Researcher: What surface does this antibody Fv cover on its target, an HTH arsR-type domain-containing protein?

Target sequence: MENDYKALTNSAELLKVLAHPVRLCIVRGLLDNGGCNVTFMQNCLDMPQSTISQHLQKLRSVGIIEGERNGLEINYRVVNNKVEKIIKALEI

Starting design: VH: QVQLVQSGAEVKKPGASVKVSCKAFGYTFTSSMIHWVRQAPGQGLEWVGWIKAKSGKTNYAQKFQGRVTMTRDTSISTAYMELSRLRSDDTAVYYCARRPMFKMTLDIWGQGTMVTVSS VL: DIQMTQSPSSVSASVGDRVTIACRASESVFKNFNWYQQRPGKAPQLLIYAASKLQSGVPSRFSGSGSGTDFTLTINSLQPEDFATYYCQQNYEFPTTFGGGTKLEIK

Modeller: It covers a helical patch that includes C25, D32, N33, F40, N43, C44 and L45, the loop from G34 to N37, and strand residues such as E68, N70 and N75. Numbering is sequential along each chain, without an antibody scheme. All structures and binding changes here are computed from modelled interfaces, not measured.

Researcher: The first trial is heavy-chain K103->Y. The lysine forms a salt bridge with target D32. What happens?

Modeller: The variant is predicted to bind far more weakly, so the start remains the incumbent, our best design so far. No reliable pose emerges, but losing the charge pair or adding a bulky ring could be responsible.

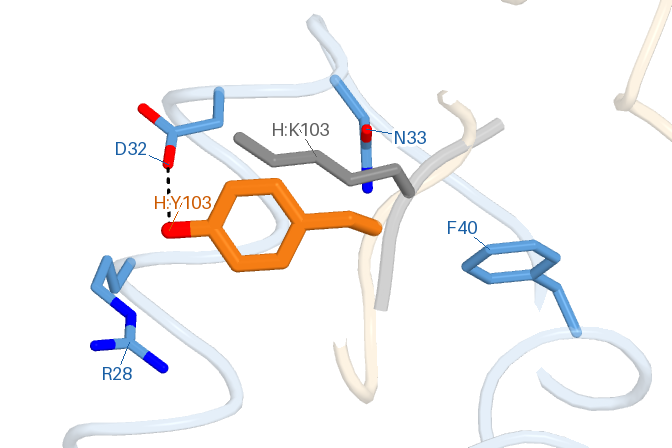
Heavy-chain K103->Y near target R28, D32, N33 and F40, with the old side chain gray, the new one orange and the target blue. These views use one predicted model apiece and draw its polar contacts as dashes; some don't hold up in repeat predictions, and the text doesn't count them.

Researcher: And light-chain F30->L, where the ring rests against target E68, N70 and N75?

Modeller: It is far inferior by the score, and the binder cannot be placed with confidence. Leucine stays hydrophobic, so these strands may prefer a broad, flat ring.

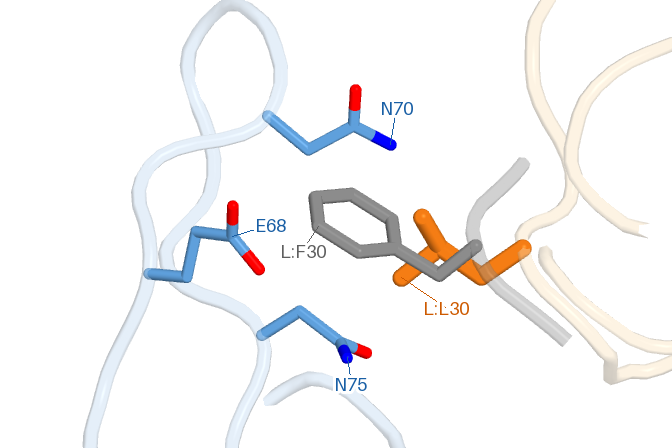
Light-chain F30->L beside target E68, N70 and N75.

Researcher: Heavy-chain M33 only grazes target N43. How does M33->F fare?

Modeller: It is predicted to bind more tightly and becomes the incumbent. Phenylalanine lies against target N43 and C44, probably filling the space better. Heavy-chain K52 trades its packing against target N43 for a hydrogen bond to the C44 backbone, while heavy-chain R99 loses its hydrogen bond to target N43.

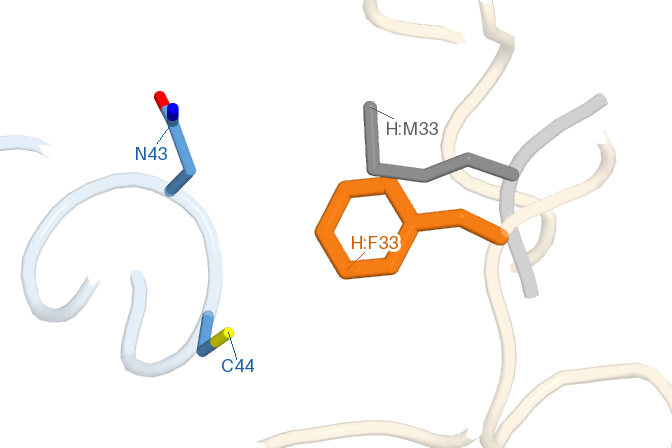
Heavy-chain M33->F beside target N43 and C44.

Researcher: What about light-chain N91->A, at a position with no consistent target contact?

Modeller: That is superior by the score and is carried forward. Alanine makes no stable contact either, but heavy-chain F102 now also reaches target I26, G29 and F40. The smaller residue may let the heavy-chain CDR3 loop settle differently.

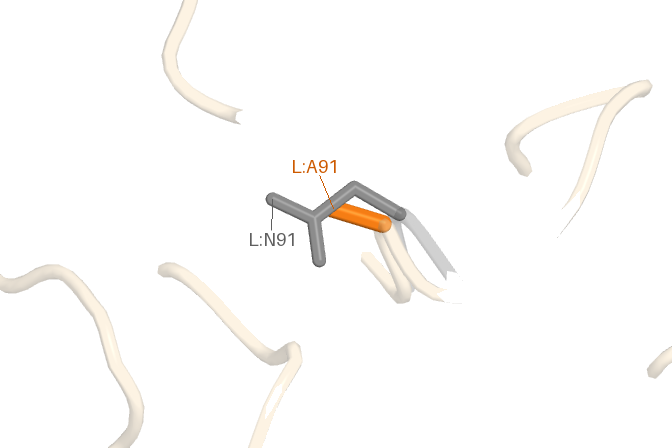
Light-chain N91->A, with no target residue near enough to draw.

Researcher: Next is heavy-chain F102->D + light-chain S28->K. The phenylalanine touches target C25, I26, G29, F40, C44 and L45, with a backbone hydrogen bond to N33. The serine brushes target N70.

Modeller: Predicted binding is much weaker, and the incumbent stays. Aspartate keeps the backbone bond and forms a salt bridge with target R28, while lysine forms one with target E68. The lost hydrophobic packing probably outweighs both bridges, though neither edit is tested alone.

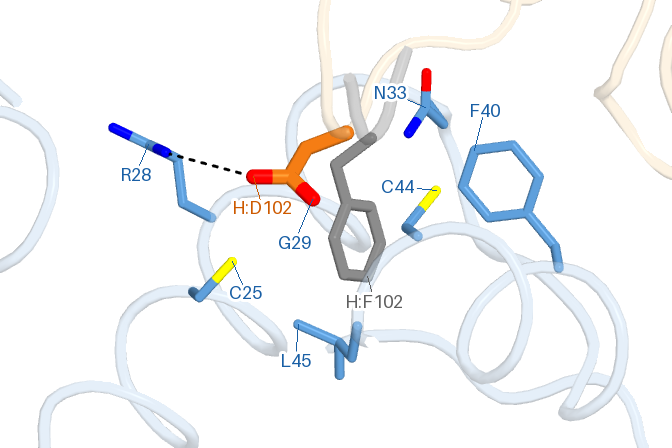
Heavy-chain F102->D among target C25, R28, F40, C44 and L45.

Researcher: How about heavy-chain W50->N + light-chain F30->Q? The tryptophan leans on target N43, and the phenylalanine on target E68, N70 and N75.

Modeller: This pair is far inferior by the score and is dropped. There is no trustworthy pose to inspect. Replacing two aromatic rings with amides plausibly costs packing, but their shares cannot be separated.

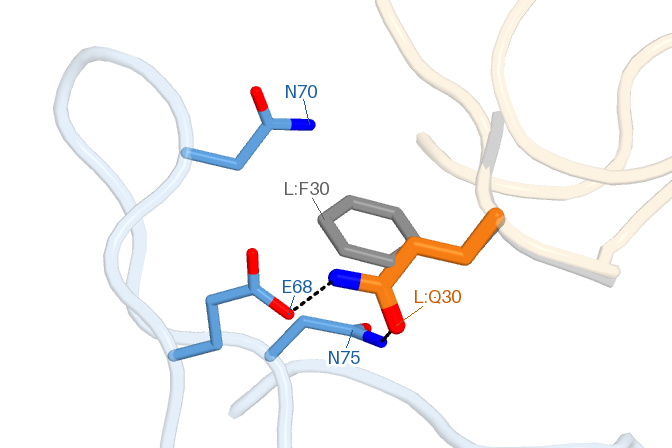
Light-chain F30->Q beside target E68, N70 and N75.

Researcher: Take heavy-chain M101->N + T105->W. The methionine contacts target C44, and the threonine has no regular partner on the target.

Modeller: Together they are predicted to bind more tightly, and both enter the incumbent. Asparagine still touches target C44 and adds a hydrogen bond to its backbone, while tryptophan covers target D32 and N33. Light-chain S28 also gains a backbone hydrogen bond to target N70. Either edit, or both, could supply the benefit.

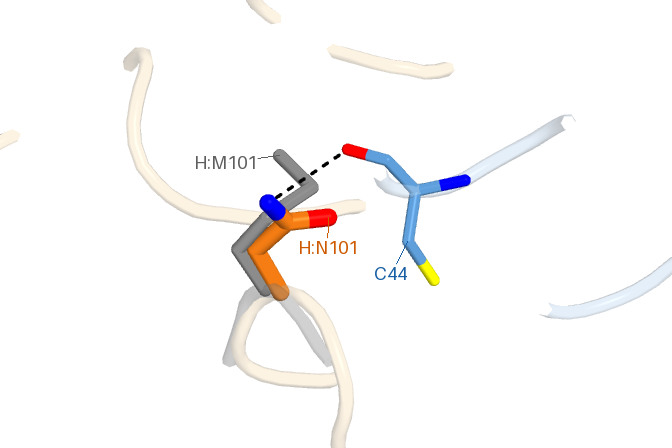
Heavy-chain M101->N beside target C44.

Researcher: What does heavy-chain F102->R do? The ring now sits among target C25, I26, G29, F40, M41, C44 and L45.

Modeller: The design is predicted to bind far more weakly than the incumbent. Arginine retains packing against target C25 and the backbone bond to N33, but brings its positive charge near target R28. Repulsion and lost packing are likely causes. Taken with the aspartate variant, this suggests that neither charge suits this largely nonpolar patch.

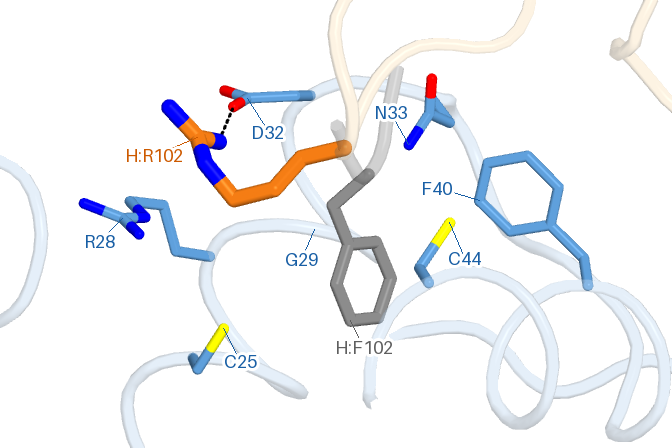
Heavy-chain F102->R near target C25, R28, N33, F40 and C44.

Researcher: And heavy-chain N101->D + K103->S? These residues make the hydrogen bond to the target C44 backbone and the salt bridge with target D32.

Modeller: The result is inferior by the score, so neither is kept. Aspartate only skims target C44, serine just reaches target N33 and F40, and heavy-chain F33 comes away from target N43. Both polar links are gone, which may explain it. Unlike asparagine, a charged aspartate side chain cannot donate a hydrogen bond to a backbone carbonyl.

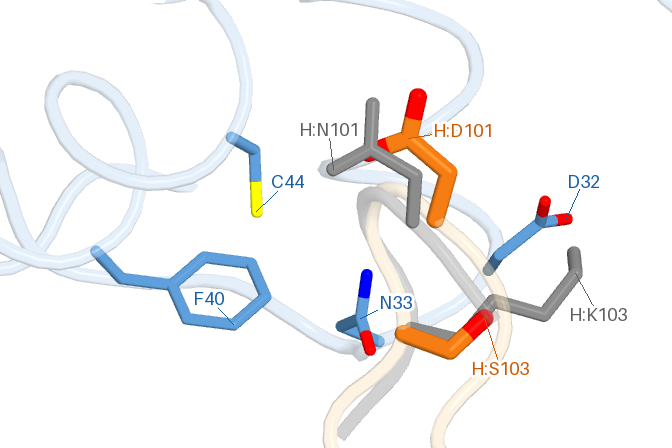
Heavy-chain N101->D + K103->S near target D32, N33, F40 and C44.

Researcher: Heavy-chain W105 lies over target D32 and N33. What follows from W105->Y?

Modeller: Weaker predicted binding, so tryptophan stays. Tyrosine holds no lasting contact with the target, suggesting that a single ring cannot cover the same surface.

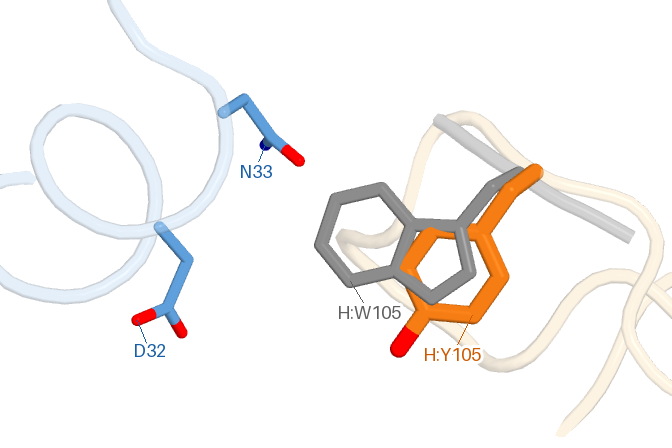
Heavy-chain W105->Y beside target D32 and N33.

Researcher: Consider light-chain N32->I. The asparagine hydrogen-bonds to the backbone of target N33 and G35.

Modeller: By the score it is inferior to the incumbent. Isoleucine rests on target G35 without those bonds, and light-chain Y92 loses its hydrogen bond to target N70. This stretch of target backbone seems to want a polar partner.

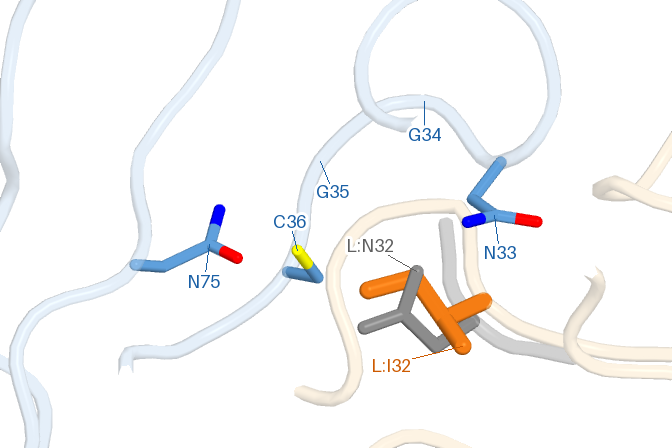
Light-chain N32->I near target N33, G34, G35, C36 and N75.

Researcher: What of heavy-chain W105->P + light-chain K31->Y? The tryptophan covers target D32 and N33, while the lysine lightly touches target N33 and G34.

Modeller: They are predicted to bind much more weakly and are set aside. Tyrosine packs against target G34 and R77, but proline hardly reaches target N33. Losing the large ring is a likely cause, and proline may also distort the loop, though the tyrosine's own effect is unknown.

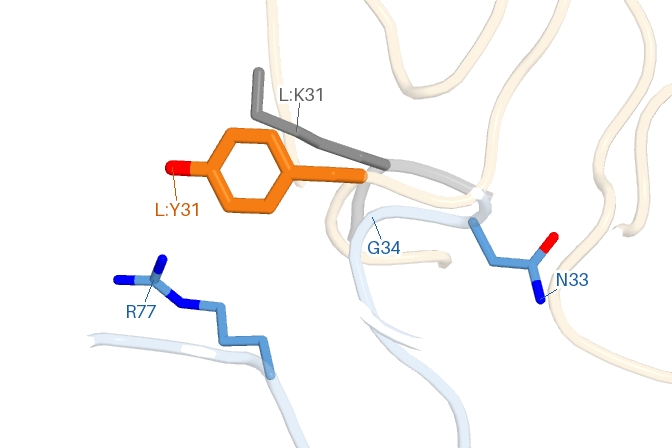
Light-chain K31->Y near target N33, G34 and R77.

Researcher: And heavy-chain W105->V alone, replacing that same ring over target D32 and N33?

Modeller: It is far inferior by the score, leaving the incumbent in place. Valine finds no stable target contact, and light-chain K53 loses a hydrogen bond to the target D32 backbone. As with tyrosine and proline, the replacement appears too small.

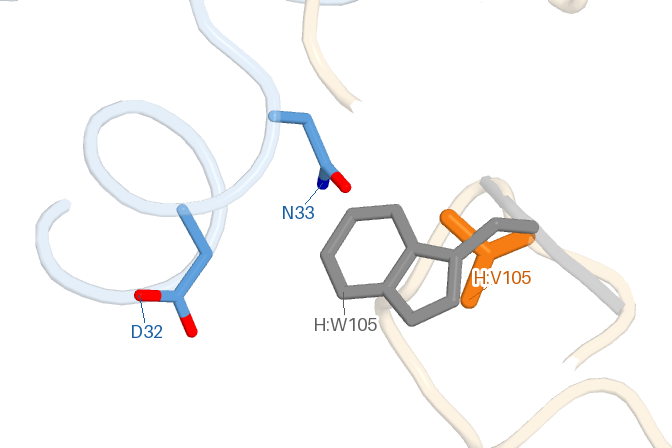
Heavy-chain W105->V beside target D32 and N33.

Researcher: Next is heavy-chain F102->M + light-chain F94->D. The first ring occupies the patch around target C25, F40 and L45, and the second has no persistent target contact.

Modeller: This variant is predicted to bind more tightly and takes over as the incumbent. Methionine keeps target C25, C44 and L45 and the backbone bond to N33, but gives up I26, G29, F40 and M41. Aspartate makes no regular target contact. The contacts do not explain the gain, and neither edit can be credited alone.

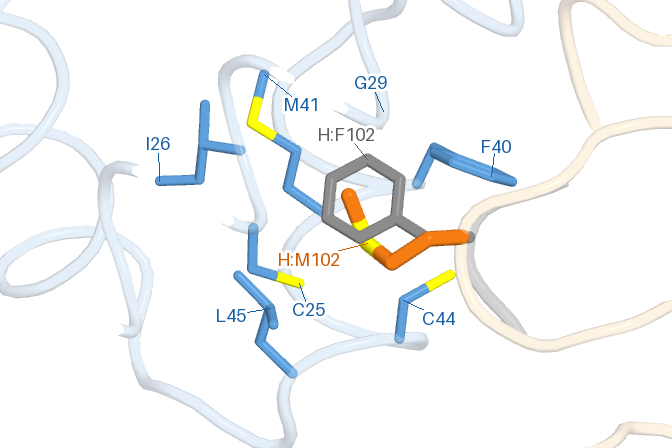
Heavy-chain F102->M among target C25, I26, G29, F40, M41, C44 and L45.

Researcher: How does light-chain K31->V + N32->V compare? The lysine grazes target N33 and G34, and the asparagine bonds to the backbone of target N33 and G35.

Modeller: It is inferior by the score and is not kept. Light-chain V31 sits against target G34, light-chain V32 only brushes target N33 and G35, and light-chain A50 loses its packing with target N33. The missing hydrogen bonds probably matter, as with isoleucine.

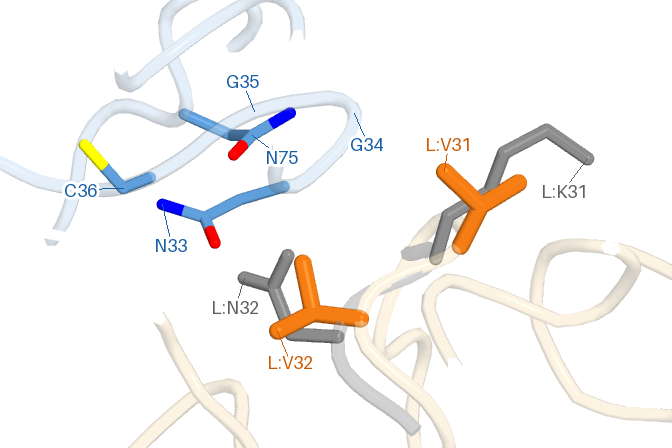
Light-chain K31->V + N32->V near target N33, G34, G35, C36 and N75.

Researcher: Which design ranks highest overall?

Modeller: The one carrying heavy-chain M33->F + M101->N + F102->M + T105->W and light-chain N91->A + F94->D. It is predicted to bind far more tightly than the start, with a confidently modelled interface.

Final design: VH: QVQLVQSGAEVKKPGASVKVSCKAFGYTFTSSFIHWVRQAPGQGLEWVGWIKAKSGKTNYAQKFQGRVTMTRDTSISTAYMELSRLRSDDTAVYYCARRPNMKMWLDIWGQGTMVTVSS VL: DIQMTQSPSSVSASVGDRVTIACRASESVFKNFNWYQQRPGKAPQLLIYAASKLQSGVPSRFSGSGSGTDFTLTINSLQPEDFATYYCQQAYEDPTTFGGGTKLEIK

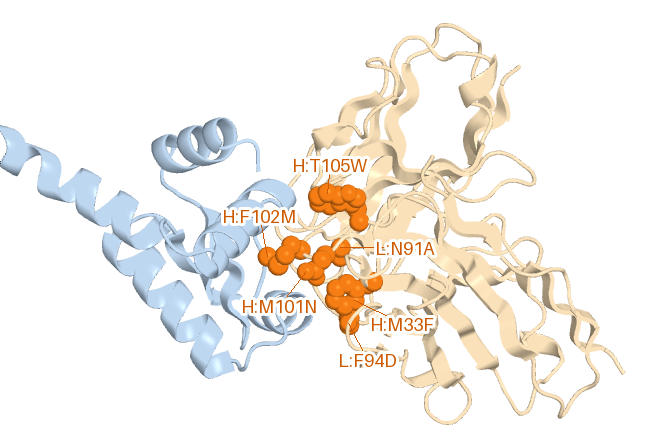
The whole final complex, with the target pale blue, the binder pale orange and side chains that differ from the start as orange spheres.

Researcher: What does this target want from a binder?

Modeller: On the helical patch, the predictions favor a hydrophobic methionine or phenylalanine at heavy-chain 102 against target C25, C44 and L45, and tryptophan at heavy-chain 105 over target D32 and N33. Around target N43 and C44, they favor an aromatic ring at heavy-chain 33 and possibly a hydrogen-bond donor at heavy-chain 101. Lysine at heavy-chain 103 is preferred to the replacements tried, although its salt bridge is not among the final contacts.

Along the loop and strands, they favor light-chain N32 for backbone hydrogen bonds and light-chain F30 for flat packing, with a small alanine at light-chain 91 apparently helping indirectly. Heavy-chain W50, K52 and M104 and light-chain K53 and Y92 also carry contacts, but no trial isolates them.

The predictions argue against charge at heavy-chain 102, smaller residues at heavy-chain 105, aliphatic side chains at light-chain 32 and removing the ring at light-chain 30.